# Nanobody Mutations Against a LytTR-Type Domain from Paenibacillus

The target is an HTH LytTR-type domain-containing protein from Paenibacillus, and the binder is a nanobody.

Target sequence: MNLPLPCINKNKDKVSVFIEEVVLFTVQKNDLLVHTVTEKYILRLQGSLDAFEVIFSPFGFSKLDSGNLVHLAKIKYIDEKLRTAHFDNNLQVNISMPNMHKVKHLPRKTKKTRVDHAI
Starting binder sequence: QVQLQESGGGLVQAGGSLRLSCATSTHLSNLFFVAWFRQAPGKEREFVAVLFWGDGITDYANSVKNRFTISRDNAKNTVYLQMNSLKPEDTAVYYCAAVRLNRGGHFDESGWNWGQGTQVTVSS

Backbone model:
Amino acid sequence: MNLPLPCINKNKDKVSVFIEEVVLFTVQKNDLLVHTVTEKYILRLQGSLDAFEVIFSPFGFSKLDSGNLVHLAKIKYIDEKLRTAHFDNNLQVNISMPNMHKVKHLPRKTKKTRVDHAI
Amino acid sequence: QVQLQESGGGLVQAGGSLRLSCATSTHLSNLFFVAWFRQAPGKEREFVAVLFWGDGITDYANSVKNRFTISRDNAKNTVYLQMNSLKPEDTAVYYCAAVRLNRGGHFDESGWNWGQGTQVTVSS
């Protein structure tokens, strides 16, 4: 079943974001960010990504890095060379090497993009 | 497993009030949330209200906000849904649901435990 999450939008309004619309969660400073394909919000629930992974794993969420919790069914493709997961609207997140097994059956990028490692 | 039992449904005139109860088989501090959902005939089950563990954050569907209040009695391991200013469109079977803290792996199809439901009928 679907569940609304208590969030704050960019205008500081209290809003609800249904978990089925969530693409991923990330951490910024001390905030947990909730990402849909169109917007990002601040989560109003206390807890770690580890705790939320346990609770939301039945909805298909899994951590791919220490700083993200990803709705795996929302991933469009994996860039294996960069170890990144890609979503609509150019949203992407890092995948740590130990977590690459979690996405081994997902589509891979079919075209080559030249990217210099600058960071 | 968490066992959940709803009660308090019935027939009420529009404008009236009912209080639903969700008795749990465990102390409420063991639950991440308790939520109320409802299902009218021929419709999908929809969210009504939720109470989250910890800060006690509550949330409501827009259609029931300011009319319904979710609350708890920790001594009785019970969560309540106070329904005021009832309307005919509130007619549905009401279900409570919960997720246990620190308990991986024992969820229903969505990872939640569900009660059997209680009928609420609001006549005009």
């Amino acid at each position: 079943m679907n569940l609304p999450l208590p969030c704050i939008n960019k205008n500081k309004d209290k809003v609800s974001v249904f978990i089925e619309e969530v693409v991923l969660f990330t951490v910024q400073k001390n905030d947990l960010l909730v990402h849909t394909v169109t917007e990002k919000y601040i989560l109003r629930l206390q807890g770690s990504l580890d705790a939320f992974e346990v609770i939301f794993s039945p909805f298909g969420f899994s951590k791919l890095d220490s700083g993200n919790l990803v709705h795996l069914a929302k991933i469009k493709y994996i860039d294996e060379k960069l170890r990144t997961a890609h979503f609509d609207n150019n949203l992407q997140v890092n995948i740590s090497m130990p977590n690459m097994h979690k996405v081994k059956h997902l589509p891979r990028k079919t075209k080559k993009t030249r990217v210099d490692h600058a960071i | 497993q968490v066992q959940l039992q709803e009660s308090g449904g019935g027939l009420v005139q529009a404008g009236g009030s009912l209080r639903l109860s969700c008795a749990t088989s465990t102390h409420l501090s063991n639950l991440f949330f308790v939520a109320w959902f409802r299902q009218a005939p021929g419709k999908e089950r929809e969210f009504v209200a939720v109470l989250f563990w910890g800060d006690g954050i509550t949330d409501y569907a827009n259609s029931v906000k300011n009319r319904f209040t979710i609350s708890r009695d920790n001594a009785k391991n019970t969560v309540y849904l106070q329904m005021n200013s009832l309307k005919p469109e509130d007619t549905a079977v009401y279900y409570c649901a919960a997720v246990r803290l620190n308990r991986g792996g024992h969820f229903d199809e969505s990872g939640w435990n569900w009660g059997q439901g209680t009928q609420v009928t609001v006549s005009s």

Every structure and every binding outcome described here is computed, not measured at the bench. Residues are numbered sequentially along each chain.

## D55E

Q: Does D55E, a mutation in the binder's CDR2, render the starting design less effective at binding the target, as predicted?

A: No, it is predicted to be more effective, and D55E becomes part of the current lead. Asp55 makes no lasting contact with the target. Glu55 carries the same negative charge on a longer side chain and just reaches the target's Arg44. Nearby, the binder's Phe107 also begins to pack against the target's Val54. A plausible reason for the gain is that the extra length brings the acid closer to a positively charged partner.

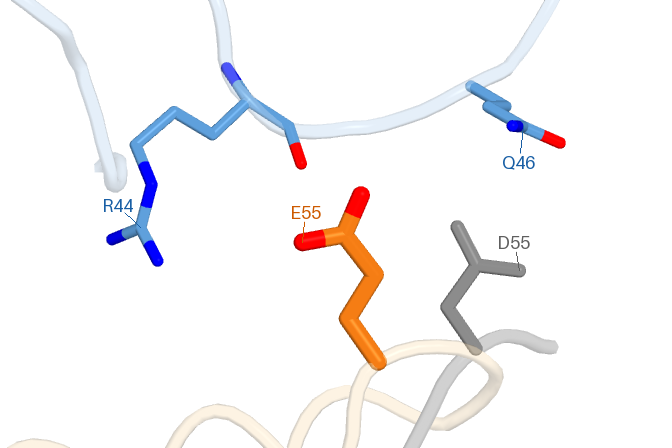
Close-up of D55E, with the old side chain in gray, the new one in orange, and the target's Arg44 and Gln46 in blue. The close-ups each come from a single predicted structure, whose polar contacts are dashed; the text counts only contacts that most of the models share.

## S110K

Q: Is it true that S110K, in the binder's CDR3, would leave predicted binding to the target unaffected?

A: Yes, predicted binding is essentially unaffected, so the current lead keeps Ser110. The serine only grazes the target's Val54, and the lysine makes no lasting contact at all. With so little contact at stake, a long, charged side chain here probably costs little and earns nothing.

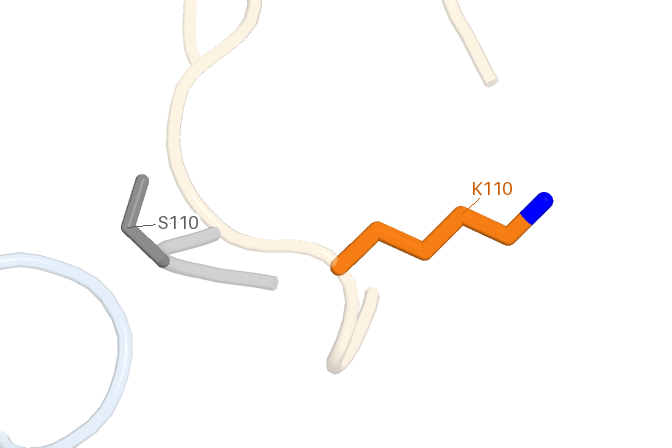
Close-up of S110K, the old binder laid onto the new pose, with no target residue close enough to be drawn.

## F52L

Q: What consequence does F52L, in the binder's CDR2, have for the predicted binding of the binder to the target?

A: Predicted binding becomes weaker, and the current lead keeps Phe52. That phenylalanine packs against the target's Pro6 and Leu45; Leu52 packs against Pro4 instead, and the whole binder shifts. The binder's Phe32 and Phe33 pick up Leu3, and Phe32 also gains Phe56, but Phe32 loses the target's Phe52 and the binder's Phe47 loses Leu3 and Pro4. The likely reason is that leucine, smaller and not aromatic, fills this site less well.

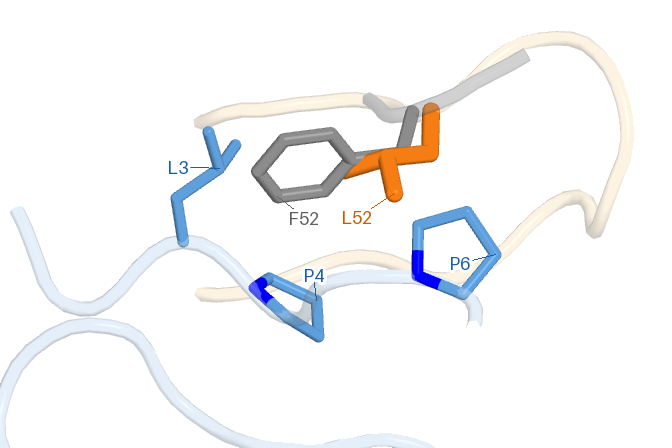
Close-up of F52L, the old binder laid onto the new pose, with the target's Leu3, Pro4 and Pro6.

## F52Y and G105T

Q: Does the F52Y, G105T variant, with one mutation in CDR2 and one in CDR3, weaken or strengthen the predicted association of the binder with the target?

A: It strengthens it, by prediction, and both mutations join the current lead. Tyr52 keeps the packing of Phe52 on the target's Pro6 and Leu45, and its side chain adds a hydrogen bond to the backbone of Pro4. Residue 105 has no lasting target contact before or after. The tyrosine's hydroxyl, which phenylalanine lacks, probably helps, though the two mutations are not tested separately.

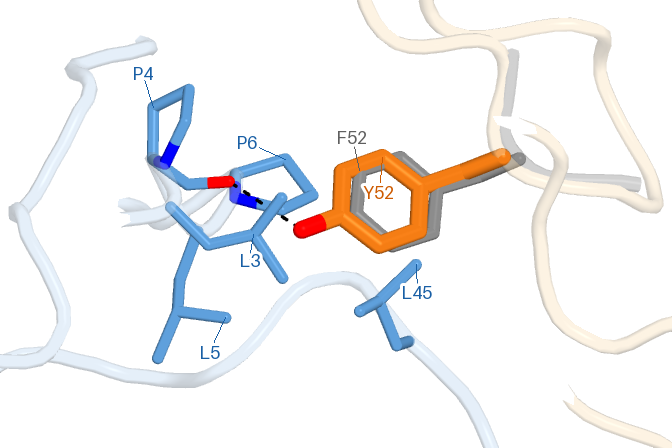
Close-up of F52Y, with the target's Leu3, Pro4, Leu5, Pro6 and Leu45.

## V50Y, I57D and N102V

Q: Does the combination of V50Y and I57D in CDR2 with N102V in CDR3 render the binder less effective at binding the target, as predicted?

A: Yes, far less effective by prediction, and none of the three is carried forward. On paper, the new contacts look attractive. Tyr50 packs against the target's Leu3 and Pro4 and hydrogen-bonds to the backbone of Pro4, while Asp57 gives up Ile57's packing on Pro6 and Arg44 for a salt bridge with Arg44. Residue 102 touches nothing lastingly in either form.

Yet the binder shifts. Tyr52 loses its hydrogen bond to Pro4, Trp112 loses Phe59, and Trp114 loses Met1. The new contacts probably don't repay those losses, but which mutation is to blame stays open.

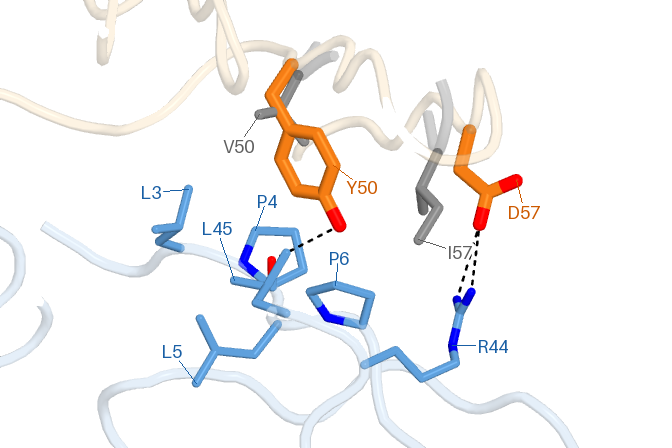
Close-up of V50Y and I57D, with the target's Leu3, Pro4, Leu5, Pro6, Arg44 and Leu45.

## Y52F, I57L and E109Q

Q: Is it true that Y52F and I57L in CDR2, together with E109Q in CDR3, would leave predicted binding to the target unaffected?

A: No, predicted binding would drop sharply, and the current lead stays as it is. Phe52 still packs against the target's Pro6 and Leu45 and adds Leu3, but the hydrogen bond to the backbone of Pro4 is gone. Leu57 keeps Pro6 and exchanges Arg44 for Leu45. Gln109 loses Glu109's faint touch on Val54, and Trp112 loses its hydrogen bond to the backbone of Ile55. Losing two hydrogen bonds while keeping most of the packing suggests that polar contacts matter here, though no single mutation can be held responsible.

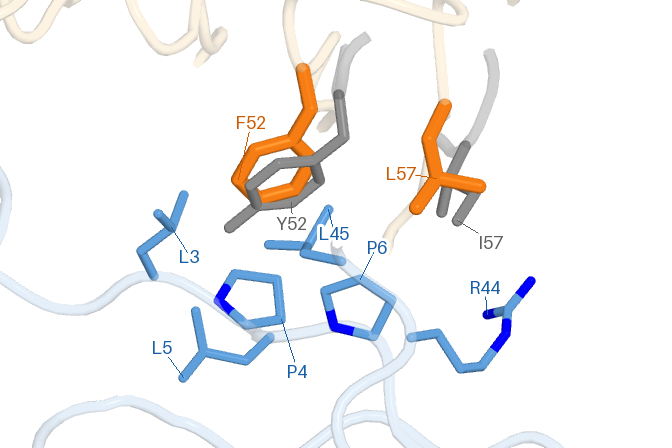
Close-up of Y52F and I57L, with the target's Leu3, Pro4, Leu5, Pro6, Arg44 and Leu45.

## F33Y, D59N and E109D

Q: What consequence do F33Y in CDR1, D59N in CDR2 and E109D in CDR3 together have for the predicted binding of the binder to the target?

A: Predicted binding becomes much weaker, and all three are left behind. In the current lead, Asp59 packs against the target's Pro4 and hydrogen-bonds to Ser16, Phe33 lightly meets Leu3 and Ile55, and Glu109 grazes Val54. For the variant, the modelling settles on no reliable placement, so its new contacts can't be read. The contacts therefore don't explain the fall or show which mutation causes it.

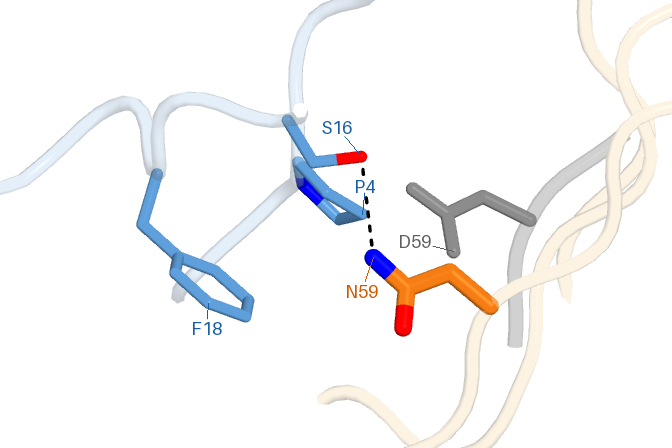
Close-up of D59N, with the target's Pro4, Ser16 and Phe18.

## F32L, G111E and W112Y

Q: Does the variant with F32L in CDR1 and G111E and W112Y in CDR3 weaken or strengthen the predicted association of the binder with the target?

A: It weakens it greatly, by prediction, and the current lead is unchanged. Phe32 packs against the target's Leu45, Phe52 and Ile55; Leu32 keeps only Ile55. Trp112 packs against Met1, Leu3, Pro58 and Phe59 and hydrogen-bonds to the backbone of Ile55, whereas Tyr112 keeps only Met1 and Phe59. Glu111 loses the glycine's slight touch on Val54. The smaller side chains at 32 and 112 probably cover too little of this greasy surface, but the share owed to each mutation is unknown.

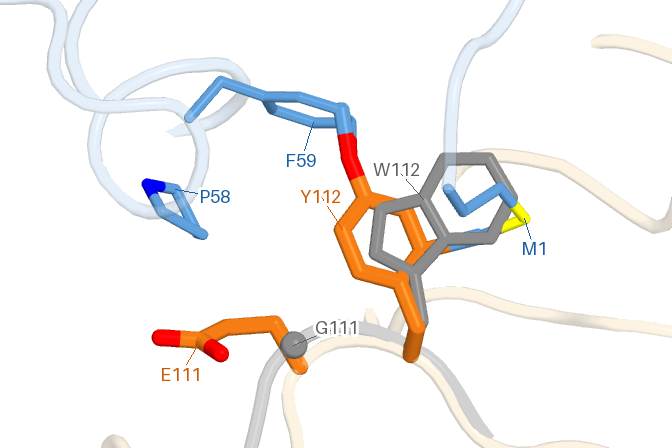
Close-up of W112Y and G111E, the old binder laid onto the new pose, with the target's Met1, Pro58 and Phe59.

## V99I

Q: Does V99I, in the binder's CDR3, render the binder less effective at binding the target, as predicted?

A: Yes, it is predicted to be less effective, so Val99 stays in the current lead. Both valine and isoleucine pack against the target's Ile55, and no other contact changes. The contacts don't explain the loss; they show only that a slightly larger greasy side chain brings no new partner.

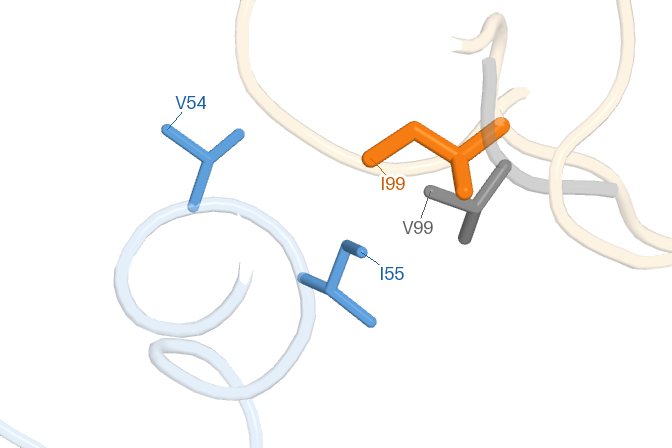
Close-up of V99I, with the target's Val54 and Ile55.

## D59E

Q: Is it true that D59E, in the binder's CDR2, would leave predicted binding to the target unaffected?

A: No, predicted binding would drop, and the current lead keeps Asp59. Glu59 has the same charge and retains both of the aspartate's contacts, packing on the target's Pro4 and the hydrogen bond to Ser16. Glutamate is longer, but nothing in the contacts shows why that should hurt.

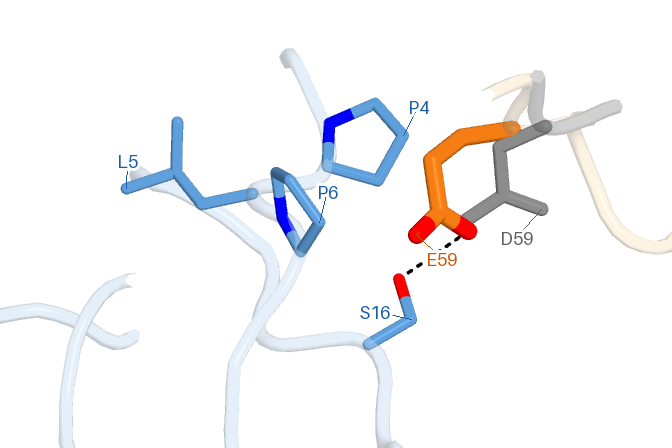
Close-up of D59E, with the target's Pro4, Leu5, Pro6 and Ser16.

## G111K

Q: What consequence does G111K, in the binder's CDR3, have for the predicted binding of the binder to the target?

A: Predicted binding becomes stronger, and G111K joins the current lead. The lysine itself touches the target's Val54 as lightly as the glycine did. The clearer changes are in its neighbors: Phe107 now packs against Asp50, and Ser110 against Val54 and Ile55, while Ile57 in CDR2 loses Arg44. The benefit may therefore come indirectly, through the rest of CDR3, rather than from the lysine's own contact.

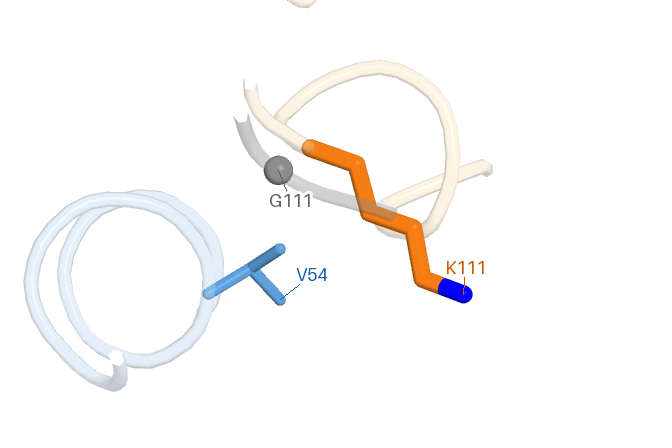
Close-up of G111K, with the target's Val54.

## S110N

Q: Does the S110N variant, changed in CDR3, weaken or strengthen the predicted association of the binder with the target?

A: It does neither, by prediction, and the current lead keeps Ser110. Serine and asparagine both pack against the target's Val54 and Ile55, and the binder's Ile57 regains Arg44. Both residues are small, polar and uncharged, which probably makes them near-equivalent here.

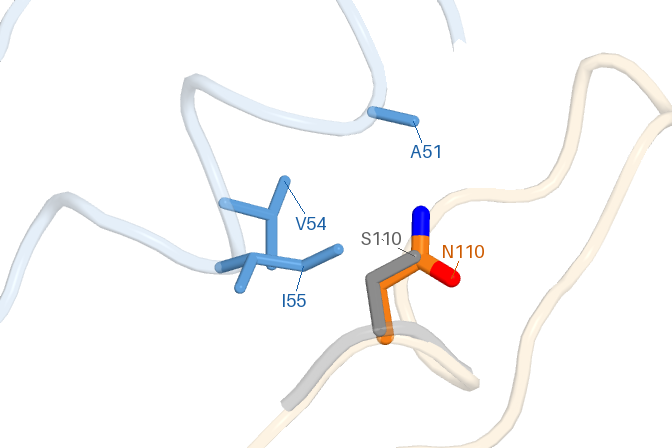
Close-up of S110N, with the target's Ala51, Val54 and Ile55.

## F107V

Q: Does F107V, in the binder's CDR3, render the binder less effective at binding the target, as predicted?

A: No, it is predicted to be equally effective, and the current lead keeps Phe107. The phenylalanine packs against the target's Asp50 and Ala51; the valine keeps Asp50 and takes up Val54, while Ser110 picks up Ala51. These exchanges plausibly balance, so the aromatic ring doesn't seem essential.

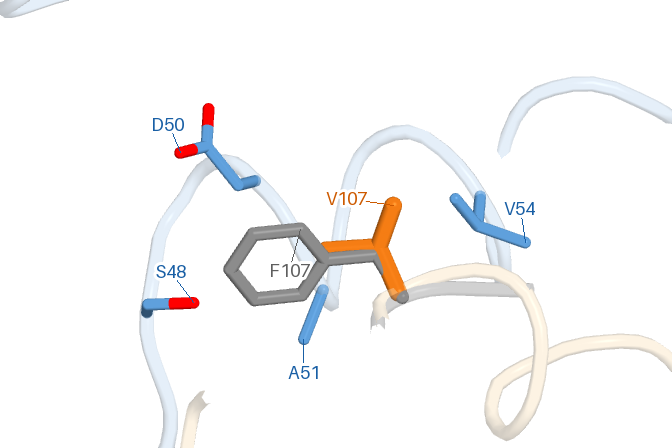
Close-up of F107V, with the target's Ser48, Asp50, Ala51 and Val54.

## W53P, R103L and S110N

Q: Is it true that W53P in CDR2, with R103L and S110N in CDR3, would leave predicted binding to the target unaffected?

A: No, predicted binding would rise, and all three mutations enter the current lead. Residue 53 has no lasting target contact as tryptophan or proline. Arg103 has none either, but Leu103 packs against the target's Gly47. Asn110 keeps Val54 and Ile55 and adds Ala51.

Elsewhere, Phe32 gains Phe56, Phe33 gains Leu3 and Glu55 gains Leu45, while Trp112 loses Leu3. Since S110N alone makes no clear difference in the preceding lead, the gain probably depends on W53P, R103L or the combination.

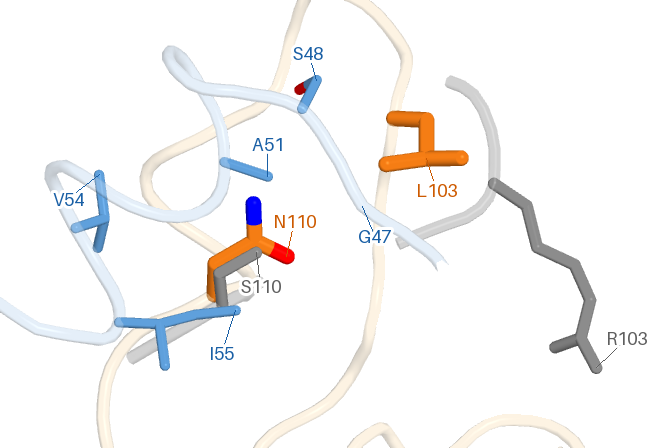
Close-up of S110N and R103L, with the target's Gly47, Ser48, Ala51, Val54 and Ile55.

## F107I

Q: What consequence does F107I, in the binder's CDR3, have for the predicted binding of the binder to the target?

A: None; predicted binding is about the same, and Phe107 stays in the current lead. Ile107 still packs against the target's Asp50 but gives up Ala51. As with valine, a greasy side chain without a ring appears to serve about as well.

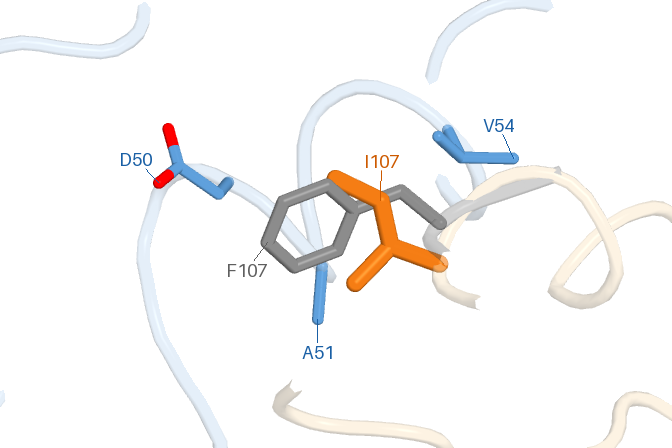
Close-up of F107I, with the target's Asp50, Ala51 and Val54.

## V50Y, N102E and N110S

Q: Does the variant with V50Y in CDR2 and N102E and N110S in CDR3 weaken or strengthen the predicted association of the binder with the target?

A: It weakens it greatly, by prediction, and none of the three is kept. Val50 packs against the target's Leu3 and Pro4, but Tyr50 holds only Pro4. Glu102 loses a light touch on Ala51, and Ser110 loses Ala51, Val54 and Ile55. Phe32 also loses Phe56, Val99 loses Ile55 and Leu103 loses Gly47. The bulkier tyrosine may fit poorly at position 50, but the blame can't be divided among the three.

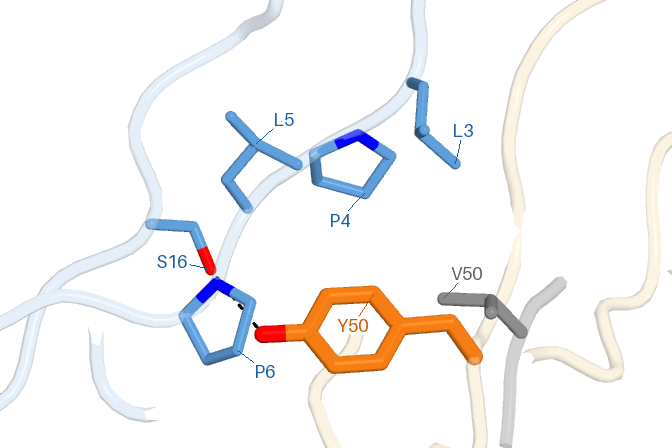
Close-up of V50Y, with the target's Leu3, Pro4, Leu5, Pro6 and Ser16.

## Y52I and W112V

Q: Does the pairing of Y52I in CDR2 with W112V in CDR3 render the binder less effective at binding the target, as predicted?

A: Yes, far less effective by prediction, and the current lead holds. Tyr52 packs against the target's Pro6 and Leu45 and hydrogen-bonds to the backbone of Pro4. Trp112 packs against Met1, Pro58 and Phe59 and hydrogen-bonds to the backbone of Ile55. The variant has no dependable modelled placement, so its contacts are unknown. Still, the side chains of isoleucine and valine can't form hydrogen bonds, which probably contributes to the loss.

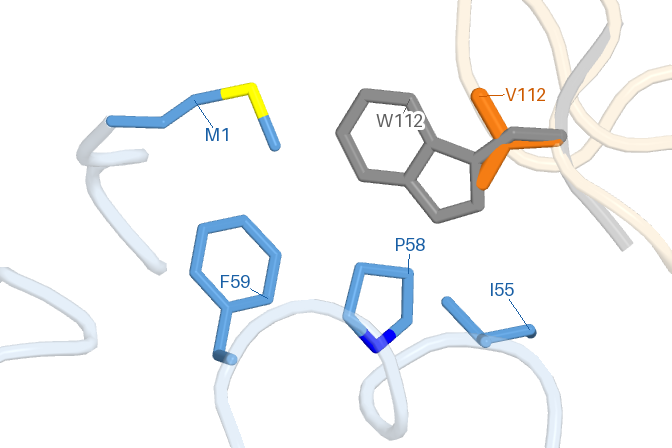
Close-up of W112V, the variant laid onto the earlier design's pose, with the target's Met1, Ile55, Pro58 and Phe59.

## F32D

Q: Is it true that F32D, in the binder's CDR1, would leave predicted binding to the target unaffected?

A: No, predicted binding would drop, and Phe32 is retained. It packs against the target's Leu45, Phe52, Ile55 and Phe56; Asp32 only skims Phe52 and Ile55. Trp112 gains Ile55 but loses Met1, Phe33 loses Leu3, and Leu103 loses Gly47. A small, charged side chain is probably a poor match for such a greasy patch.

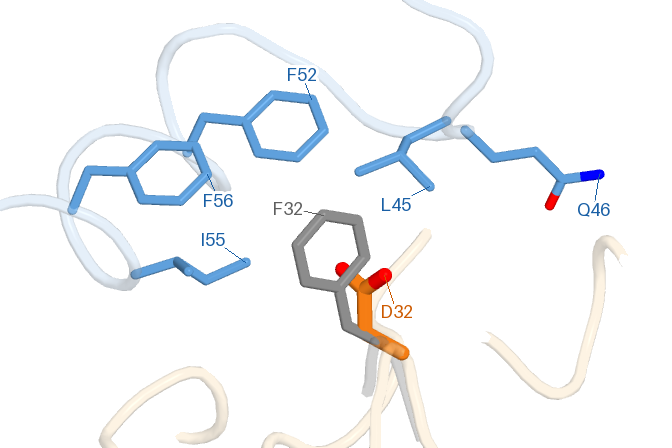
Close-up of F32D, with the target's Leu45, Gln46, Phe52, Ile55 and Phe56.

## The best design

The best design is the lead that carries D55E, F52Y, G105T, G111K, W53P, R103L and S110N. It is predicted to bind far better than the starting binder.

Final binder sequence: QVQLQESGGGLVQAGGSLRLSCATSTHLSNLFFVAWFRQAPGKEREFVAVLYPGEGITDYANSVKNRFTISRDNAKNTVYLQMNSLKPEDTAVYYCAAVRLNLGTHFDENKWNWGQGTQVTVSS

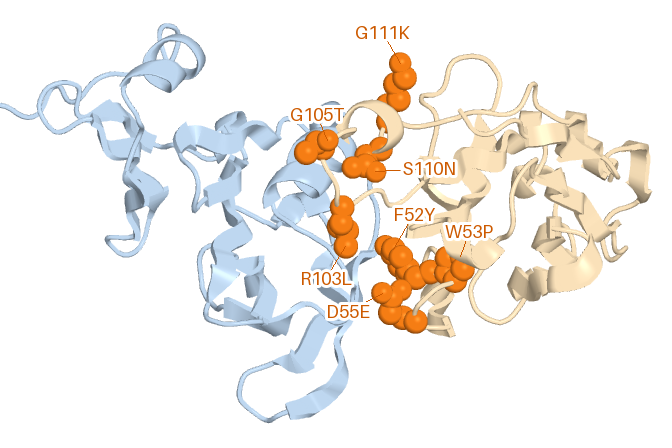
The whole final complex, with the target in pale blue, the binder in pale orange, and the side chains that differ from the start as orange spheres.

## What this target wants from a binder

The predictions favor a broad greasy surface with a few well-placed polar contacts. At position 32, they favor phenylalanine against the target's Leu45, Phe52, Ile55 and Phe56. Aspartate alone is worse, and leucine appears only in a failing combination. At 112, tryptophan looks valuable for both packing and its hydrogen bond to Ile55, though its replacements are never tested alone.

Position 52 favors an aromatic side chain, preferably tyrosine, which can pack on Pro6 and Leu45 and also bond to the backbone of Pro4. At 50, keeping the compact valine is the safer choice, since both combinations containing tyrosine do far worse. Aspartate suits 59 and valine suits 99; even close relatives are predicted to cost binding there.

Glutamate at 55 and lysine at 111 are each favored on their own. Position 107 tolerates phenylalanine, valine or isoleucine, and 110 seems flexible, with serine and asparagine near-equal when compared directly. Leucine at 103 is promising but unproven in isolation.

The predictions advise against shrinking the large aromatics, putting charge into the greasy patch around 32, or trusting a new salt bridge or hydrogen bond that comes with a shift of the whole binder.